Scientist: A lone phenylalanine stands out in a largely polar patch of helix and loop on our target, a 2OG-Fe(II) oxygenase from Methylophilaceae. The binder is an antibody Fv, with HC and LC each numbered sequentially.

The target sequence is MTSPTLQHSISTITDNIAKQGYAVIEQFLNPQEIACLATHAKFLQNAGEMHKATTGITKVENPTLRGDFIHWIDASDASEAEIDYLNLMSELQQAINQAFFLGLFEFESHFAIYPPGAGYQKHLDQFIGKSERKISSILYLNDDWKAEDGGQLRMYLDENDTTRFIDITPQAGKMVVFLSSDFLHEVLPANRERMSITGWFRARSLNS

The starting binder is VH: QVQLVQSGAEVKKPGASVKVSCKASGYTFGDEYMHWVRQAPGQGLEWIGKILTVVEFAHFNQKFEDRATLTVDRSTSTVYMELSSLRSEDTAVYYCAKRVKVKKVYWGQGTTVTVSS VL: DIQMTQSPSSLSASVGDRVTITCRTSGNIQNYLAWYQQKPGKAPKLLIYNNKSSKDAVPSRFSGSGSGTDYTLTISSLQPEDFATYYCQHFYSTPYTFGGGTKVEIK

Colleague: The structures and binding changes here are all computed, not measured.

Scientist: Evaluate the effect of LC Y32W on affinity.

Colleague: Predicted affinity increases. The starting design has no reliable pose, whereas LC W32 rests against target A75 and I83 and hydrogen-bonds to N87. The indole probably suits this spot by pairing a broad nonpolar face with a donor. This becomes the parent sequence.

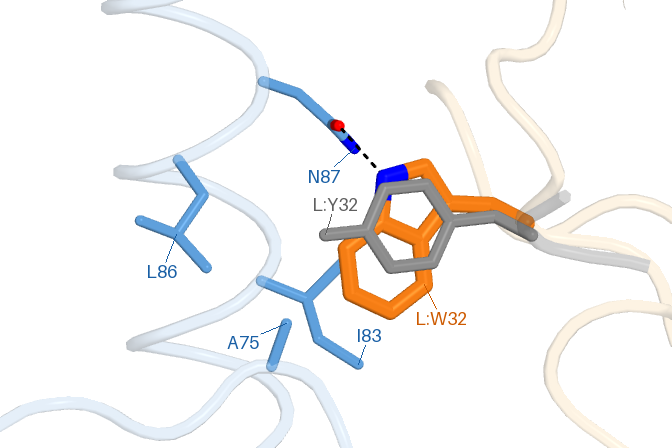
LC Y32W beside target A75, I83, L86 and N87, with old side chain gray, new orange and target blue. In every panel, a dashed line is a polar contact in that particular model; a bond that most other predictions lack is treated as absent in the text.

Scientist: Can you tell me whether HC H35K + LC Y92E damages the interface?

Colleague: Yes, predicted binding suffers badly, so the parent stays. HC H35 hydrogen-bonds to target E80, and LC Y92 contacts target N87 and E91. The variant has no dependable pose, and either edit could be responsible.

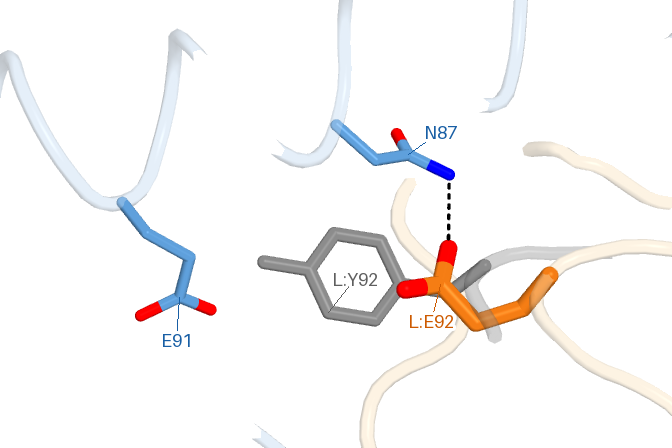
LC Y92E with target N87 and E91.

Scientist: Is HC K103N likely to strengthen binding?

Colleague: Yes, likely, and it is carried forward. HC K103 forms a salt bridge with target D77, while asparagine only grazes S76 and D77. Meanwhile, LC W32 gains contact with target L86. Closer nonpolar packing may outweigh the lost charge pair.

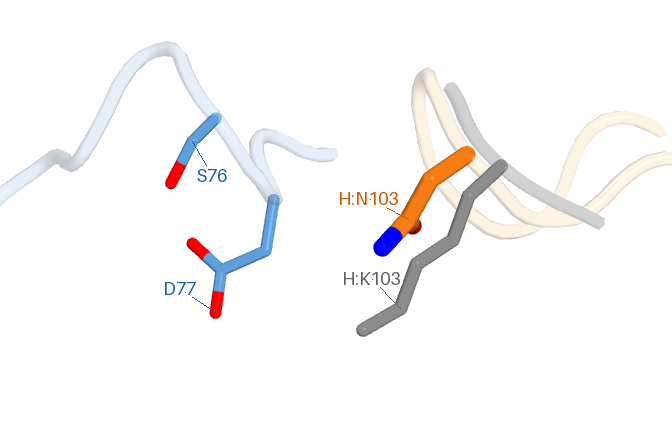
HC K103N with target S76 and D77.

Scientist: How does LC Y92E alone affect the favourability of binding?

Colleague: It is predicted to be essentially unaffected, and the parent stays. The backbone hydrogen bond to target N87 survives, although the ring's contacts with N87 and E91 go, as does LC Y96's bond to target D84. This points to HC H35K as the earlier pair's problem, though the parent differs.

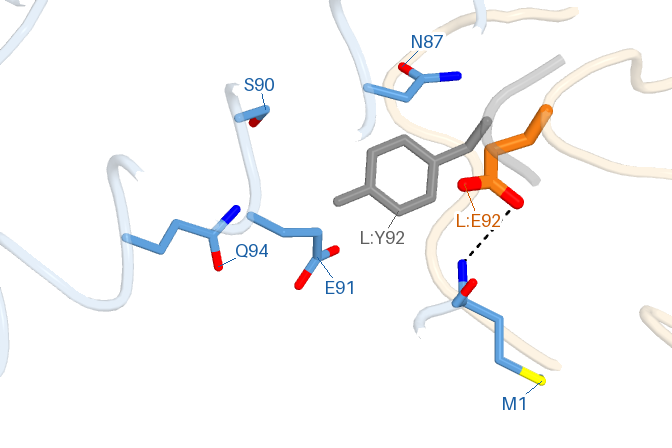
LC Y92E with target M1, N87, S90, E91 and Q94.

Scientist: Does LC W32Y compromise binding relative to the parent sequence?

Colleague: Yes, severely in the prediction, so tryptophan stays. It covers target A75, I83, L86 and N87, and restoring tyrosine leaves no reliable pose. HC K103N does not appear to make the indole dispensable.

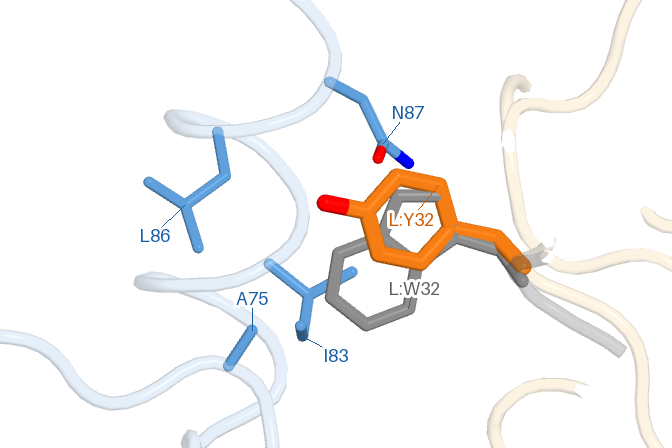
LC W32Y with target A75, I83, L86 and N87.

Scientist: Evaluate the effect of LC W32F.

Colleague: Predicted affinity falls sharply, again without a settled pose, and the edit is dropped. Phenylalanine is smaller and cannot hydrogen-bond to target N87. Since tyrosine also falls short, the indole's size and donor placement probably matter more than aromaticity alone.

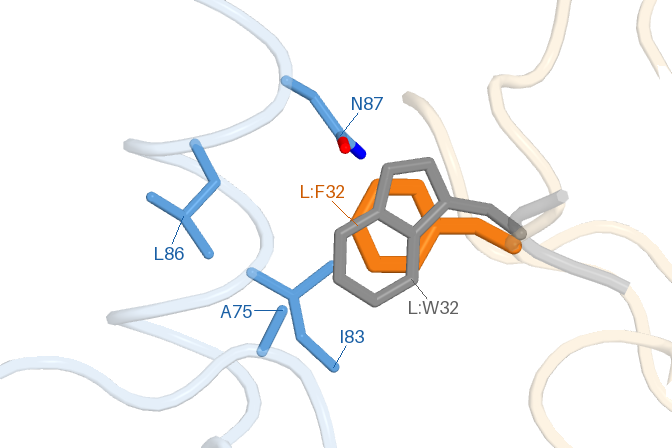
LC W32F with target A75, I83, L86 and N87.

Scientist: Would HC Y33L damage the interface?

Colleague: Yes, binding likely suffers greatly, so tyrosine stays. Its ring lies against target E80, and leucine yields no trustworthy pose. A branched, wholly nonpolar side chain may be a poor neighbour for that carboxylate.

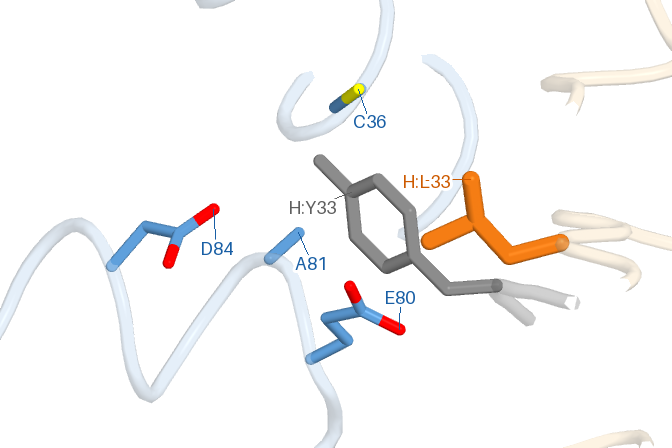
HC Y33L with target C36, E80, A81 and D84.

Scientist: Is HC G30P + HC V55L likely to strengthen binding?

Colleague: Yes, likely, and both enter the parent sequence. HC V55 only brushes target A35, whereas the longer leucine packs against Q32 and A35. HC position 30 makes no lasting contact either way, though proline may stiffen the loop. HC E32 gains target C36, T39 and a hydrogen bond to H40. HC D31, K50 and V54 lose contacts with target F43, D84 and T39, respectively. Neither edit can take sole credit.

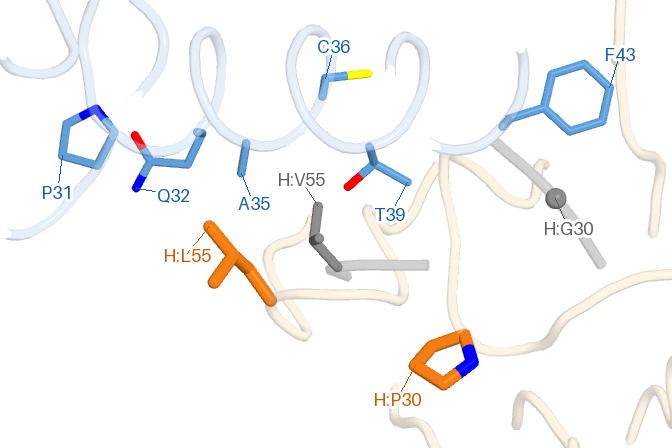
HC V55L and G30P with target P31, Q32, A35, C36, T39 and F43.

Scientist: How is the favourability of binding affected by HC D31N?

Colleague: It goes down in the prediction, and the parent stays. Aspartate only skims target T39, while asparagine packs there and hydrogen-bonds to H40. But HC E32 loses its hold on target C36, T39 and H40. That exchange seems costly, even with HC K50 regaining target D84 and LC F91 bonding to target N87.

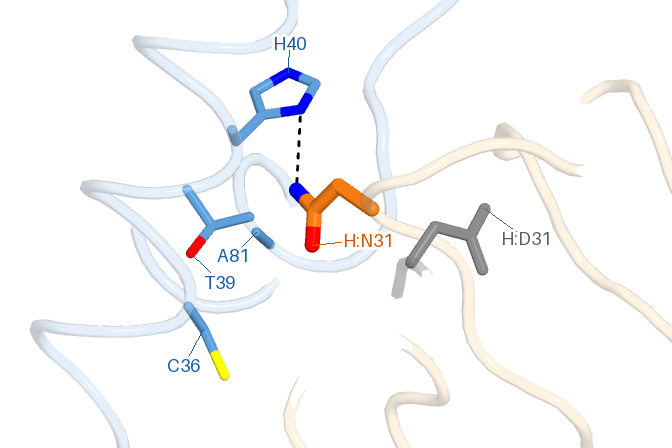
HC D31N with target C36, T39, H40 and A81, the old binder laid onto the new pose.

Scientist: Does HC V100T compromise binding?

Colleague: Yes, it is predicted to, so valine stays. Both side chains make only glancing contact with target S79, and the contacts do not explain the decline.

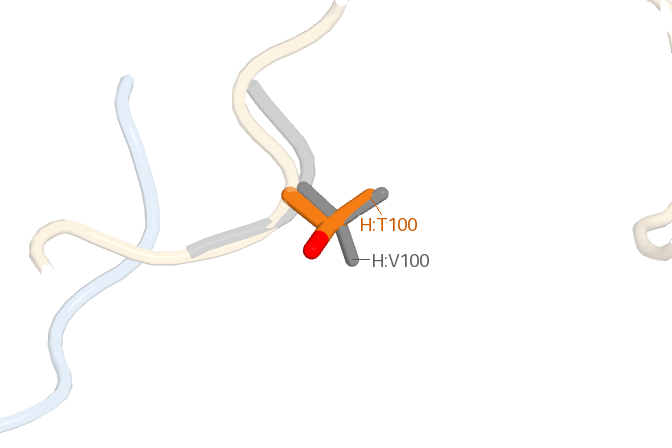
HC V100T, with no target residue close enough to be drawn.

Scientist: Evaluate the effect of HC Y33T + LC Y96F.

Colleague: Predicted affinity drops steeply, and neither is kept. In the parent, HC Y33 packs against target C36 and E80, and LC Y96 hydrogen-bonds to target E80. The variant removes one ring and the other's hydroxyl and has no reliable pose. Stripping two partners from E80 may be the cause.

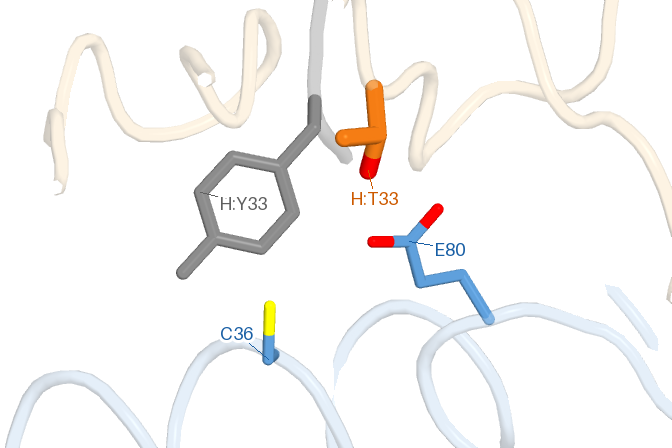
HC Y33T with target C36 and E80.

Scientist: Can you tell me whether HC K50L + LC Y49R damages the interface?

Colleague: Yes, binding likely suffers heavily, and the parent stays. HC K50 forms a salt bridge with target E80, which leucine cannot do, while the framework residue LC Y49 hardly meets target S76. No convincing pose remains. The lost charge is a plausible cause, but the edits are not separated.

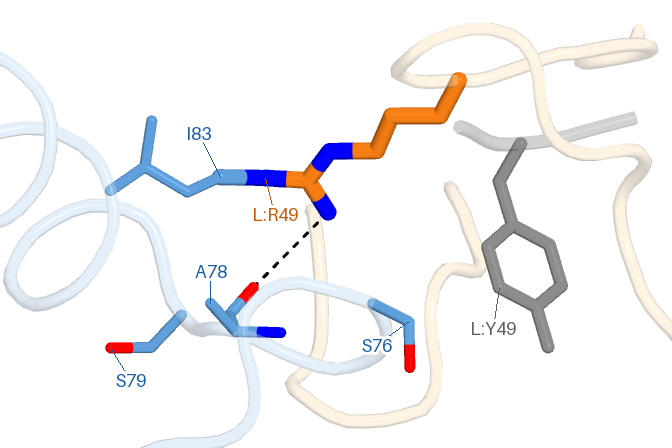
LC Y49R with target S76, A78, S79 and I83.

Scientist: Is HC L52F + LC Q30F + LC Y92F likely to strengthen binding?

Colleague: Yes, likely by a wide margin, and all three join the parent sequence. HC position 52 moves from target Q32 and C36 to C36 and T39. LC F30 packs against target S90, which glutamine only grazes. LC F92 keeps its target N87 contacts and adds packing on E91. HC D31, E32 and V54 gather around target F43, while HC E32 and Y33 release target C36, and HC E32 also leaves T39. Broader packing along both helices probably helps, though each edit's share is unknown.

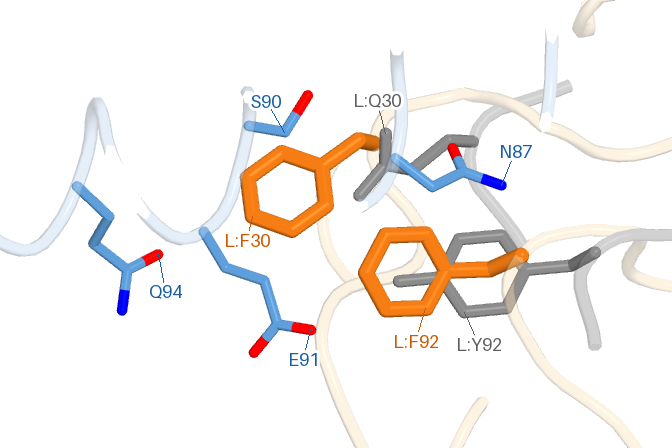
LC Y92F and Q30F with target N87, S90, E91 and Q94.

Scientist: How does HC D31V affect the favourability of binding?

Colleague: It is predicted to fall a long way, so aspartate stays. Despite being nonpolar, valine scarcely reaches target F43, which aspartate packs against. HC E32 and V54 lose that ring too, and HC L55 loses target C36, though LC Y96 bonds to target D84. Together with the asparagine result, this suggests aspartate helps position its neighbours.

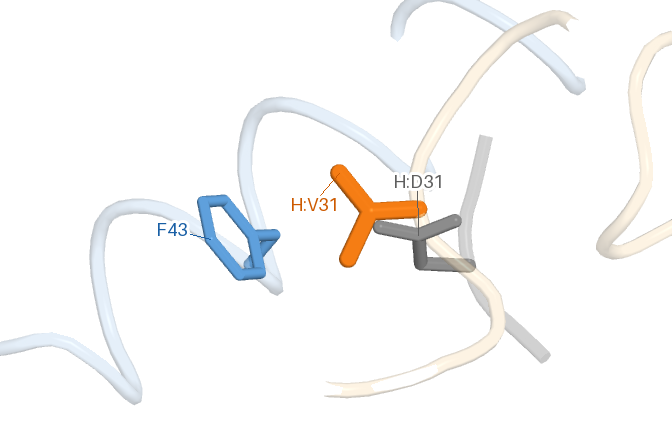
HC D31V with target F43.

Scientist: Does HC Y33S compromise binding relative to the parent sequence?

Colleague: Yes, predicted binding weakens, and tyrosine stays. Serine keeps the packing on target E80 and adds a hydrogen bond, perhaps why it holds a pose where leucine does not. But the loop shifts. HC F29 and P30 take up target F43, with P30 also reaching T39, while HC D31 loses target F43 and HC E32 loses target H40. The tyrosine ring may help support the loop.

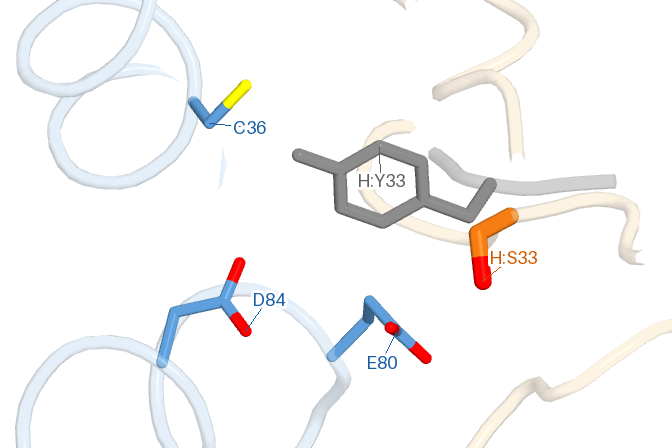
HC Y33S with target C36, E80 and D84.

Scientist: Evaluate the effect of HC E32Q + HC K101H + HC N103R.

Colleague: Predicted affinity decreases greatly, and none is kept. Glutamine loses the hydrogen bond to target H40 and the packing on H40 and F43. Histidine loosens lysine's contact with target D77 and A78. Arginine, unlike asparagine, forms a salt bridge with target D77 and bonds to the S76 backbone. HC D31 and V54 also lose target F43, and HC L55 loses target A35. New packing on target C36, A78 and Q94 apparently cannot compensate, and the blame cannot be assigned to one edit.

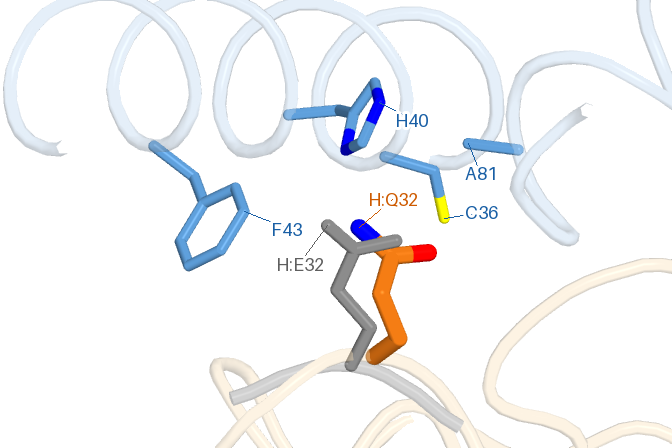
HC E32Q with target C36, H40, F43 and A81.

Scientist: Which design comes out best?

Colleague: The one carrying HC G30P + L52F + V55L + K103N and LC Q30F + Y32W + Y92F. It has a confident modelled interface and is predicted to bind far better than the start.

Its sequence is VH: QVQLVQSGAEVKKPGASVKVSCKASGYTFPDEYMHWVRQAPGQGLEWIGKIFTVLEFAHFNQKFEDRATLTVDRSTSTVYMELSSLRSEDTAVYYCAKRVKVNKVYWGQGTTVTVSS VL: DIQMTQSPSSLSASVGDRVTITCRTSGNIFNWLAWYQQKPGKAPKLLIYNNKSSKDAVPSRFSGSGSGTDYTLTISSLQPEDFATYYCQHFFSTPYTFGGGTKVEIK

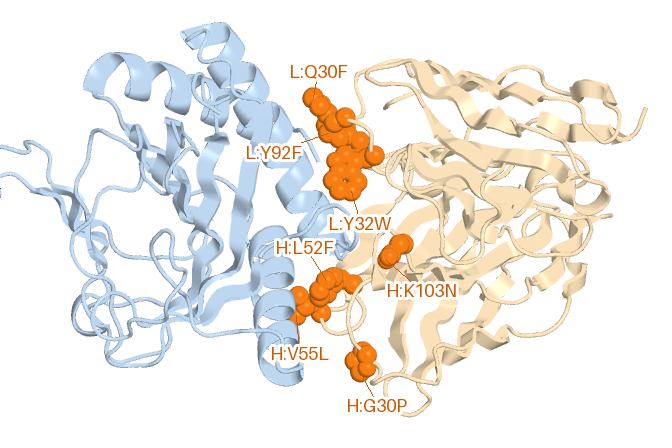
The final complex, target pale blue and binder pale orange, with side chains that differ from the start as orange spheres.

Scientist: So what does this target want from a binder?

Colleague: The predictions favor tryptophan at LC 32, covering target A75, I83 and L86 and hydrogen-bonding to N87. Nearby, LC F30, F91 and F92 lay rings along the same helix.

They favor positive and polar partners for target E80, with salt bridges from HC K50 and R99, a hydrogen bond from HC H35, and HC Y33 alongside. On the other helix, they favor bulky nonpolar residues at HC 52 and 55 against target A35, C36 and T39, with HC D31, E32 and V54 around target F43 and HC E32 bonded to target H40.

They argue against smaller rings at LC 32, stripping target E80 of its partners, and replacing HC D31, Y33 or V100 with the residues tried. A salt bridge from HC 103 to target D77 appears unnecessary, and a new hydrogen bond seems a poor trade when it displaces neighbouring contacts.